Swapping side chains in a minibinder against Streptomyces DNA primase

The target is a DNA primase from Streptomyces, possibly just one domain of it. Primases make the short primers from which DNA synthesis starts.

Target sequence: MAVVDLDDADAVTWARRTLPATRTVPTTRGEHWIYRGVMQSANAVRPGVDIKSTMSYARWLGPGTGTMTDLPDVVRALVVKEPPALPPAPRIVSVPAQAGGGECRHRTPAYLERGIAMAEQRITEATSAVHATVYRTFLAVLSAHGRCGCLRDIHVGRLFAAAQAKGESVRHCTDAWTNARTRLGL

The site is largely helical, taking in target residues between Y111 and R122, between R136 and H145, and at R183 and L184, along with loop stretches at P90 to V95 and R105 to R107. It mixes small and hydrophobic side chains with many arginines.

The binder has 89 residues and meets the site with its second and third helices. Its starting sequence: DEDESSEEFERALERKKKIFQKLLEKVKKKQKENGDDNEEITKSINEIFQERMEIIEELRKAGVDEDDLMVLADFAFDNIIGELIELLQ

The predicted pose of the binder on its target:
Amino acid sequence: MAVVDLDDADAVTWARRTLPATRTVPTTRGEHWIYRGVMQSANAVRPGVDIKSTMSYARWLGPGTGTMTDLPDVVRALVVKEPPALPPAPRIVSVPAQAGGGECRHRTPAYLERGIAMAEQRITEATSAVHATVYRTFLAVLSAHGRCGCLRDIHVGRLFAAAQAKGESVRHCTDAWTNARTRLGL
Amino acid sequence: DEDESSEEFERALERKKKIFQKLLEKVKKKQKENGDDNEEITKSINEIFQERMEIIEELRKAGVDEDDLMVLADFAFDNIIGELIELLQ
């Protein structure tokens, strides 16, 4: 079972507008919304909203109201998957050493610029699950551009700026970038 | 092994590979018709595409969720296809 822990009235209001109805248990400051299914737990997926998934389904939460429904995709999308750090992936194809201040031999400046612009657009277009979208976009950029040495601080700054325009703090952006690098062995 | 999601993921990757190969061959044909024998650009693009597909597969073996893998694959594919389209113009 997966529990959406709504910590205050604003979070409850958001959930009523955004999430499918399900079994609800009142708490001291808000509500628990209980879905059938499992997902990765995460704190503060939005202000006042935590995701808790447990193996002890239905045992603790007391009498609730409403019918438990299946865990919806909109709730799954709130959480960025952050498994334990992966060991560095063995390279199957050699990537050239980091290039100096010139063009990357394997990539044109247009290719890199397109990737950064696509990433900026994806973050800008996010309408829900902004935290997850930012992380997944950082992961995509690093997967596509992070091994050849053409990705510079100015490109990272553009991505962070796009994320901050959506409400992400600098610390969250730094954490997401670091986690994405670790996931890829970079 | 009857997981519909995993089979869908594999089919989606195969569609991307086929589209990429078709576009790459169109670029090669256009370059040959124009008398341009600069194979290094198309070789580099092909190497990049192969590298990206290998990274996706390695992450899959490492247990990365297929929804995340599809986001990475879509991003890499759109990035590379944009390069091929520019070469066709």

All structures and outcomes here are model predictions, untested by experiment. Each step makes one or more swaps in the reference, the best design up to that point, which at first is the starting design.

Does F75Y confer improved recognition of the target?

Result: No, predicted recognition worsens. Binder F75, on helix 3, nestles among the target's G115, M118, A119, A140, V141 and A144. With tyrosine there, the binder cannot be placed reliably. This snug hydrophobic patch probably lacks room for the added hydroxyl.

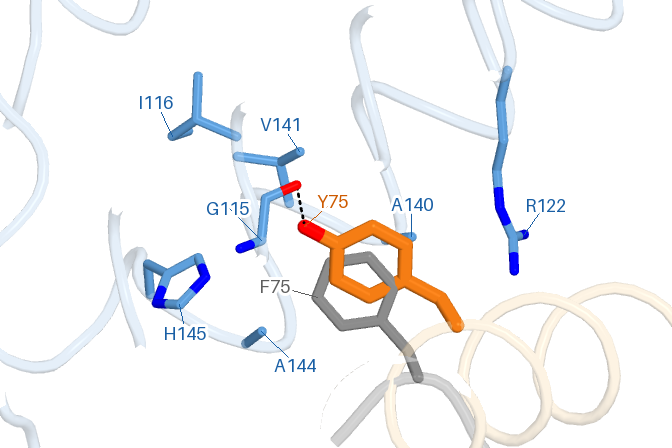
F75Y near target G115, A140, V141 and A144, with the old side chain gray, the new one orange and target residues blue, as in all the close-ups. Each close-up shows one of several predicted models, with close polar atoms joined by dashes; the discussion ignores those that don't recur across predictions.

Is the G82Q variant worse at binding the target than the reference?

Result: Yes, it is predicted to be worse. Binder G82, on helix 3, only grazes the target's R114, and the glutamine variant has no dependable binding position. A long side chain may crowd the arginine, though so faint a contact explains little.

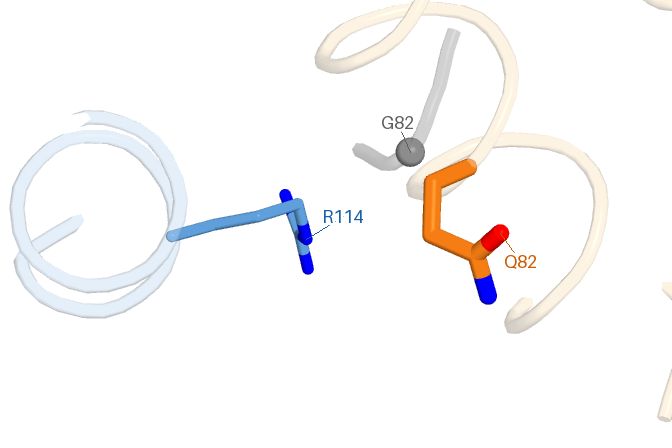
G82Q beside target R114.

Do E54R and I80R together bring about stronger binding than that of the reference?

Result: No, predicted binding weakens. Binder E54, on helix 2, has no lasting target contact, while I80, on helix 3, rests against the target's Y111. The variant's placement is uncertain. Losing a hydrophobic contact and adding positive charge near an arginine-rich site could both hurt, and the swaps cannot be judged separately.

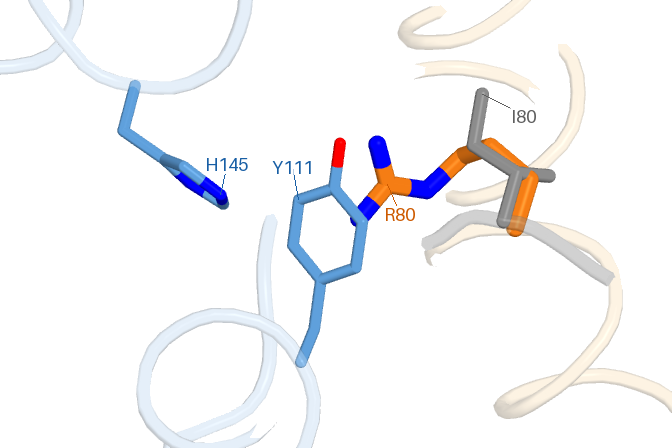
I80R, overlaid on the earlier design's pose, with target Y111 and H145.

Do E51L and E58D confer improved recognition of the target?

Result: No, recognition is expected to worsen. On binder helix 2, E51 forms a salt bridge with the target's R107, and E58 lies against the target's I92. No trustworthy complex emerges after the swaps. Leucine cannot keep the bridge and aspartate has less reach, so either may be responsible.

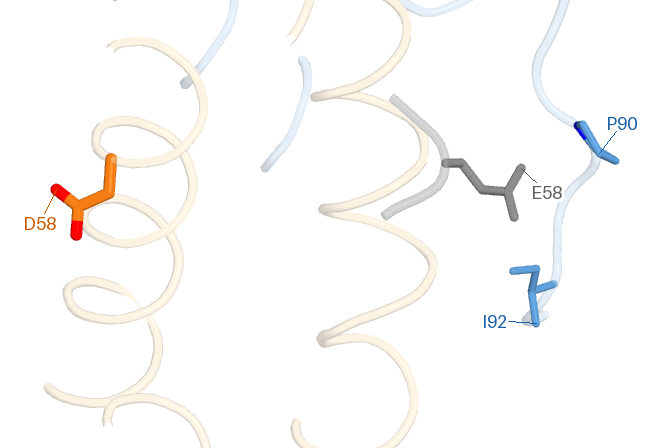
E58D, overlaid on the earlier design's pose, with target P90 and I92.

Is the L72Y variant worse at binding the target than the reference?

Result: Yes, it is predicted to be far worse. Binder L72, on helix 3, fits against the target's L139, A140 and S143. Tyrosine leaves the binding arrangement unresolved, which suggests that its large, rigid ring cannot fit where leucine does.

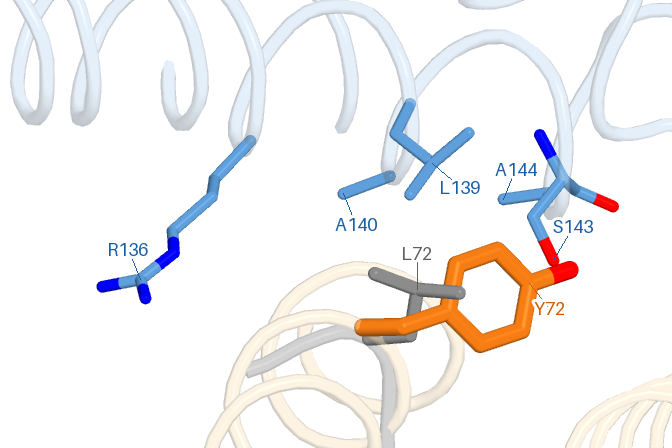
L72Y, overlaid on the earlier design's pose, with target L139, A140 and S143.

Do A62G and N79D bring about stronger binding than that of the reference?

Result: No, modelled binding weakens. Binder A62, on helix 2, makes no steady contact. N79, on helix 3, hydrogen bonds to the target's H145 and Y111 backbone, and touches target Y111 and M118. The variant cannot be positioned with confidence. Aspartate lacks asparagine's hydrogen bond donor, and glycine may loosen the helix, so the cause stays open.

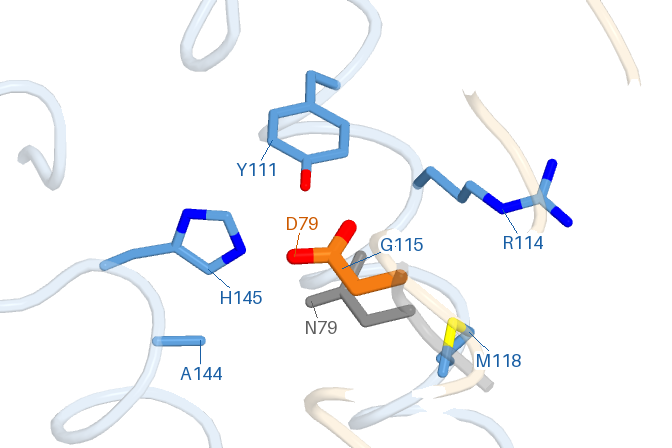
N79D among target Y111, M118 and H145.

Does E83G confer improved recognition of the target?

Result: Yes, predicted recognition improves. Binder E83, on helix 3, hydrogen bonds to the target's T108 and forms a salt bridge with its R114, whereas glycine merely brushes R114. Elsewhere, binder E47 gains a hydrogen bond and close contact with target H106. The lost bonds do not explain an improvement, though the binder may settle better without the glutamate. E83G joins the reference.

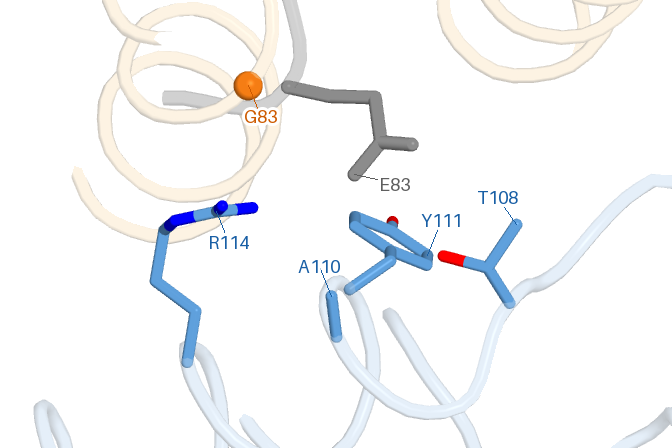
E83G near target T108, Y111 and R114.

Is the L72T variant worse at binding the target than the reference?

Result: Yes, it is computed to be worse. Of leucine's target partners, L139, A140 and S143, threonine keeps only A140. Binder V64 and D68 gain packing with target R183 and R136 respectively, while binder E47 loses its hold on target H106. The shorter, more polar side chain probably covers too little of the patch.

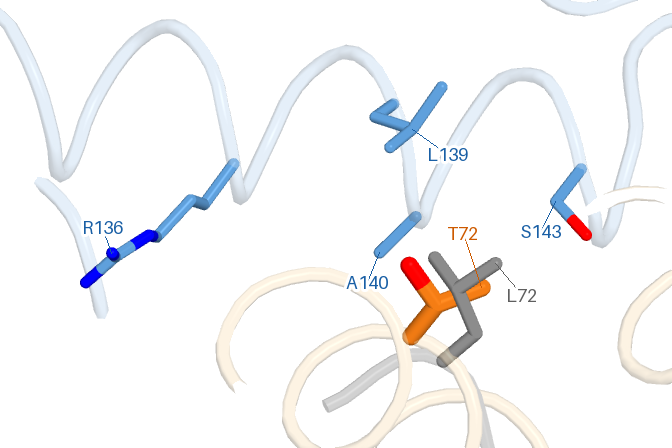
L72T with target L139, A140 and S143.

Does D68T bring about stronger binding than that of the reference?

Result: Yes, stronger binding is predicted. Binder D68, on helix 3, forms salt bridges with the target's R136 and R183. Threonine instead hydrogen bonds to R136, and D65, in the binder's nearby loop, takes up a salt bridge with that arginine. Binder V71 gains contact with target R122 as F75 loses it, and the bridge from binder E51 to target R107 and the packing of binder E47 against target H106 drop away. The target's R136 may be better served by a neutral partner with an acid nearby. D68T is carried forward.

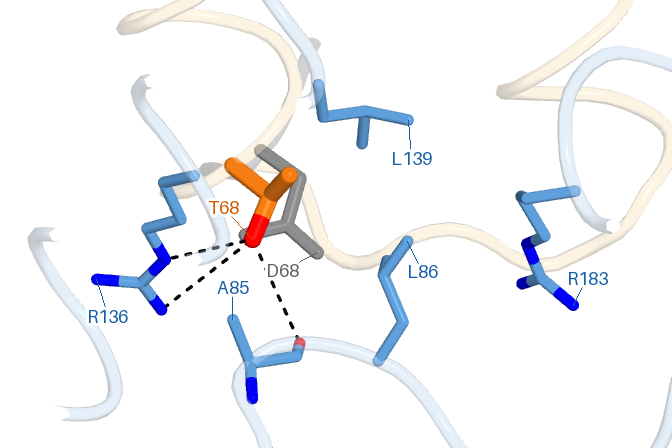
D68T near target R136 and R183.

Does I55F confer improved recognition of the target?

Result: No, predicted recognition worsens greatly. Binder I55, on helix 2, touches the target's V95, while phenylalanine meets target S143 instead. The hydrogen bond from binder R52 also moves, from the backbone of target A144 to that of S143. The bulky ring may push this helix out of its preferred seat.

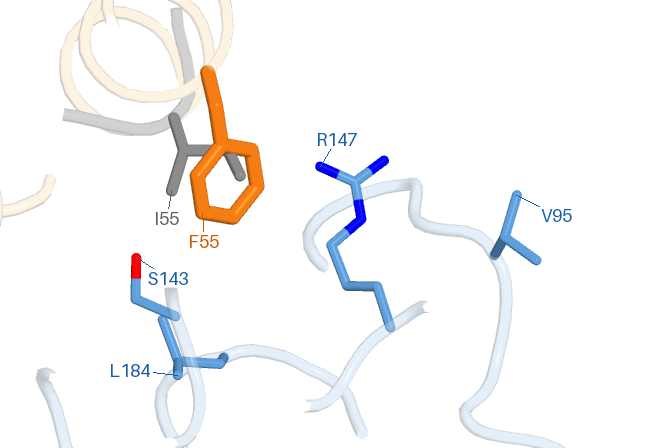
I55F with target V95, S143 and R147.

Is the G83Y variant worse at binding the target than the reference?

Result: No, it is predicted to be about equivalent. Where glycine skims the target's R114, tyrosine lies against target T108 and Y111. Meanwhile binder E47 loses a salt bridge with target R105, and binder D78 loses contact with target M118. Since a large ring is tolerated, the earlier gain here may owe more to removing glutamate than to making space. Glycine stays.

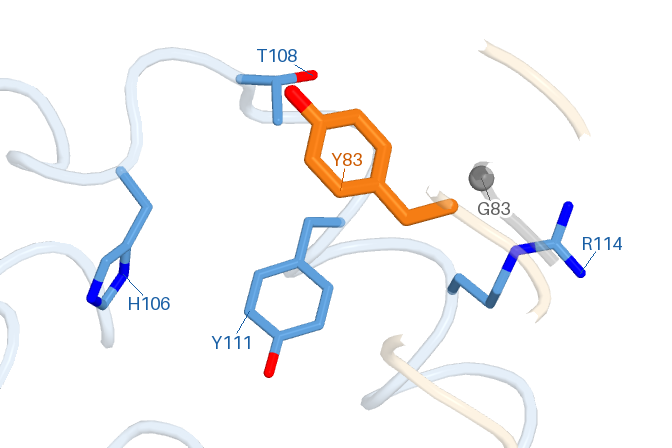
G83Y near target T108, Y111 and R114.

Do I48V and L59P bring about stronger binding than that of the reference?

Result: No, binding is expected to weaken sharply. On binder helix 2, I48 contacts the target's H106, and L59 contacts its V93 and L184. The variant finds no convincing position. Proline disrupts helices and is the likelier cause, but valine also shortens a contacting side chain, and neither is tried alone.

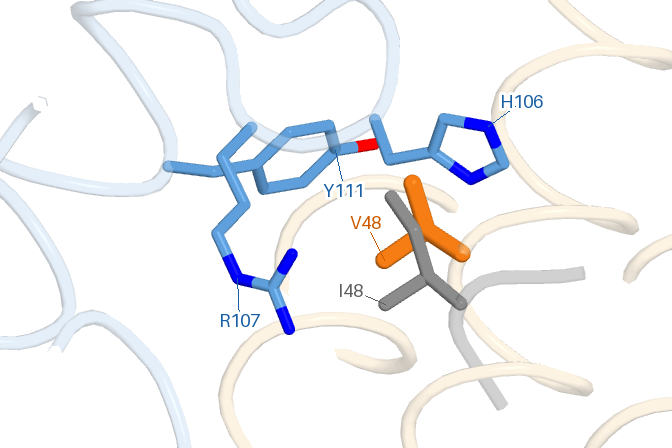
I48V beside target H106, R107 and Y111.

Do E47I and D65E confer improved recognition of the target?

Result: No; predicted recognition is essentially unaffected. On binder helix 2, isoleucine trades the salt bridge between E47 and target R105 for packing against target H106. In the loop, E65 keeps the bridge to target R136, so either acid appears able to reach. Binder D78 gains a bridge to target R122 as V71 loses touch with it. Neither swap is kept.

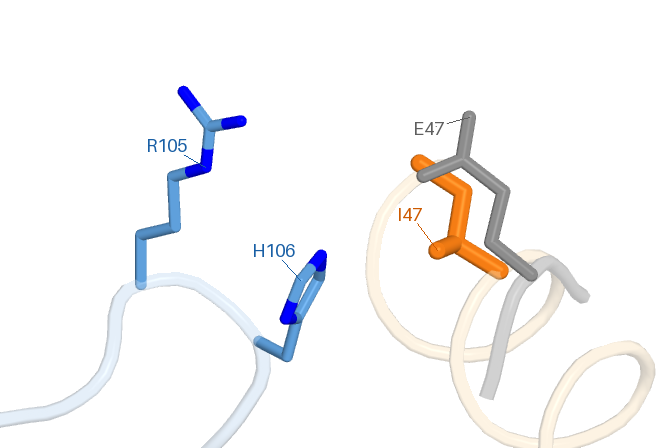
E47I with target R105 and H106.

Is the variant with T68D and F75Y worse at binding the target than the reference?

Result: Yes, it is predicted to be far worse. The swaps replace the threonine that hydrogen bonds to target R136 and the phenylalanine seated in the patch around target G115 and A140, leaving no reliable placement. This agrees with earlier steps, which favor threonine over aspartate at 68 and phenylalanine over tyrosine at 75.

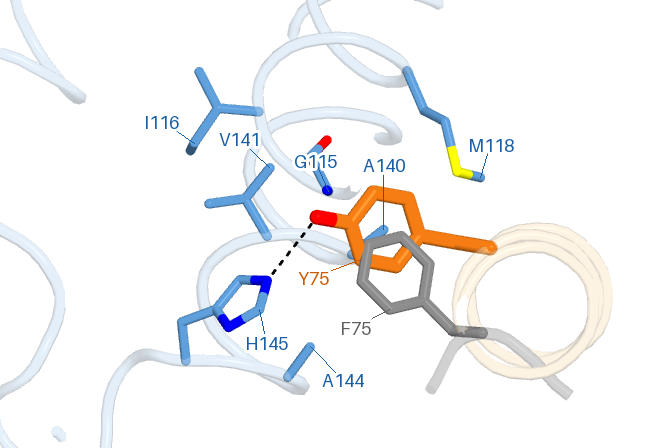
F75Y among target G115, M118, A140 and A144.

Does L72D bring about stronger binding than that of the reference?

Result: No, computed binding weakens greatly. In this reference, binder L72 lies against the target's L139 and A140. With aspartate the complex is poorly defined, plausibly because burying a charge against nonpolar side chains is costly. Leucine outperforms a larger, a smaller and a charged replacement.

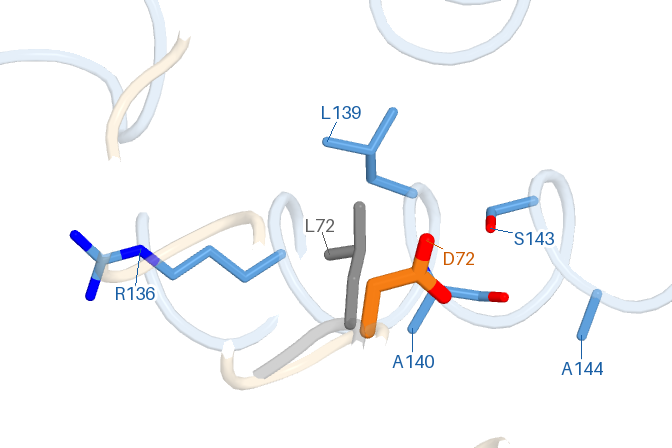
L72D, overlaid on the earlier design's pose, with target L139, A140 and S143.

Does E47Q confer improved recognition of the target?

Result: No; modelled recognition is about the same. Binder E47 loses its salt bridge with target R105, and glutamine finds no regular partner. Together with the isoleucine variant, this suggests the bridge contributes little. The reference is unchanged.

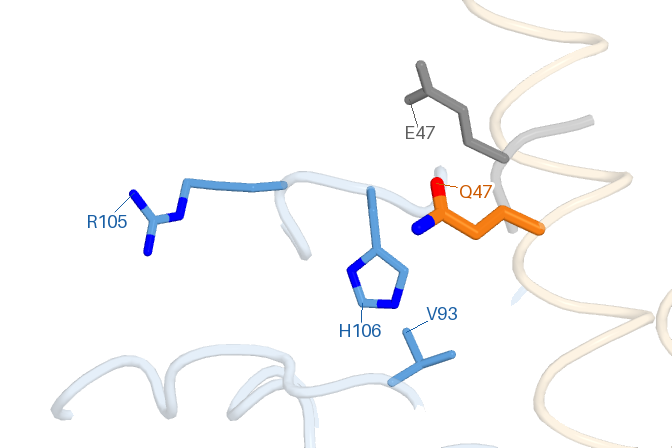
E47Q near target R105 and H106.

Is the I55E variant worse at binding the target than the reference?

Result: Yes, it is expected to be far worse. Glutamate gives up isoleucine's contact with target V95 for a hydrogen bond to target S143 and a salt bridge with target R147. As with phenylalanine, binder R52 shifts from the backbone of target A144 to that of S143, and here binder I80 also parts from target Y111. The new polar bonds apparently cannot make up for a disturbed fit.

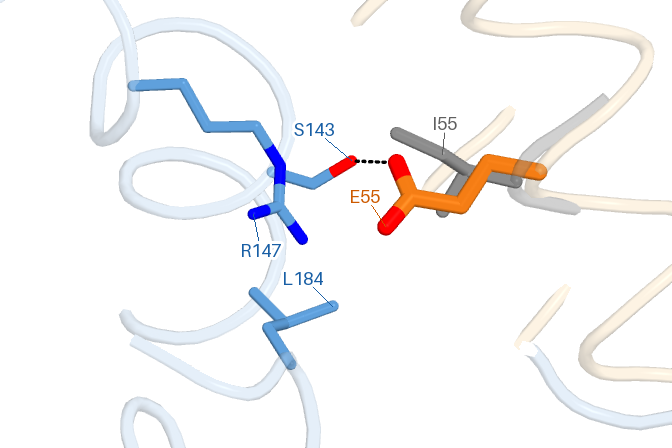
I55E with target S143, R147 and L184, the old binder overlaid on the new pose.

Do F75H and D78G bring about stronger binding than that of the reference?

Result: Yes, stronger binding is predicted. On binder helix 3, histidine keeps phenylalanine's contacts with target G115, M118 and A140, drops those with A119, V141 and A144, and adds a hydrogen bond to the G115 backbone. D78 rests against target M118, whereas glycine only lightly meets M118 and R114.

On helix 2, binder E51 regains its bridge to target R107, R52 hydrogen bonds to target Y111 instead of the A144 backbone, and I55 contacts target S143. Binder E47 loses its bridge to target R105, and binder N79 its contact with target M118. A smaller ring with a backbone partner may suit the patch, but the glycine could matter too, so the credit is shared. Both swaps are kept.

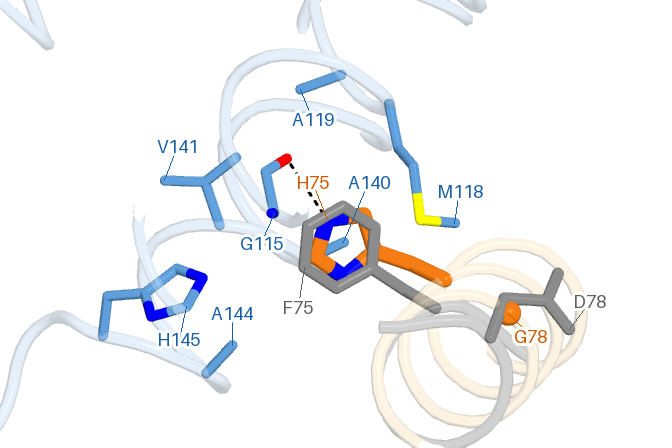
F75H and D78G near target G115, M118, A140 and A144.

The best design overall carries D68T, F75H, D78G and E83G. It has a confidently modelled interface and is predicted to bind far better than the starting design.

Final sequence: DEDESSEEFERALERKKKIFQKLLEKVKKKQKENGDDNEEITKSINEIFQERMEIIEELRKAGVDEDTLMVLADHAFGNIIGGLIELLQ

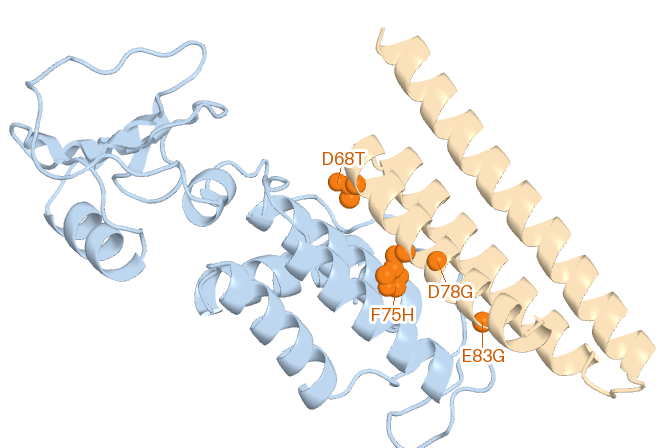
The whole final complex, with the target pale blue, the binder pale orange and the side chains that differ from the start as orange spheres.

What does this target want from a binder?

The predictions favor closely fitting side chains along binder helix 3: leucine at 72 against target L139 and A140, and a ring no larger than phenylalanine at 75 against target G115, M118 and A140. Histidine at 75 does best, though it is tried only alongside glycine at 78. Threonine is preferred to aspartate at 68, facing target R136, and glycine to glutamine at 82. At 83, glycine beats glutamate and tyrosine does about as well as glycine. Binder N79 keeps its hydrogen bond to the target's Y111 backbone, though it is never swapped alone.

On helix 2 the predictions favor isoleucine at 55, which ends up against target I92 and S143. Binder I48 and L59 supply further packing, with their separate importance untested, while position 47 is tolerant. Around these contacts, binder E40, E51, D65, D74 and E86 pair with target R105, R107, R136, R122 and R114 respectively, yet a salt bridge is no guarantee of better predicted binding.

The predictions argue against tyrosine at 72 or 75, threonine or aspartate at 72, and phenylalanine or glutamate at 55. Less certainly, since the evidence comes from paired swaps, they also discourage proline within helix 2 and extra arginines facing this arginine-rich site.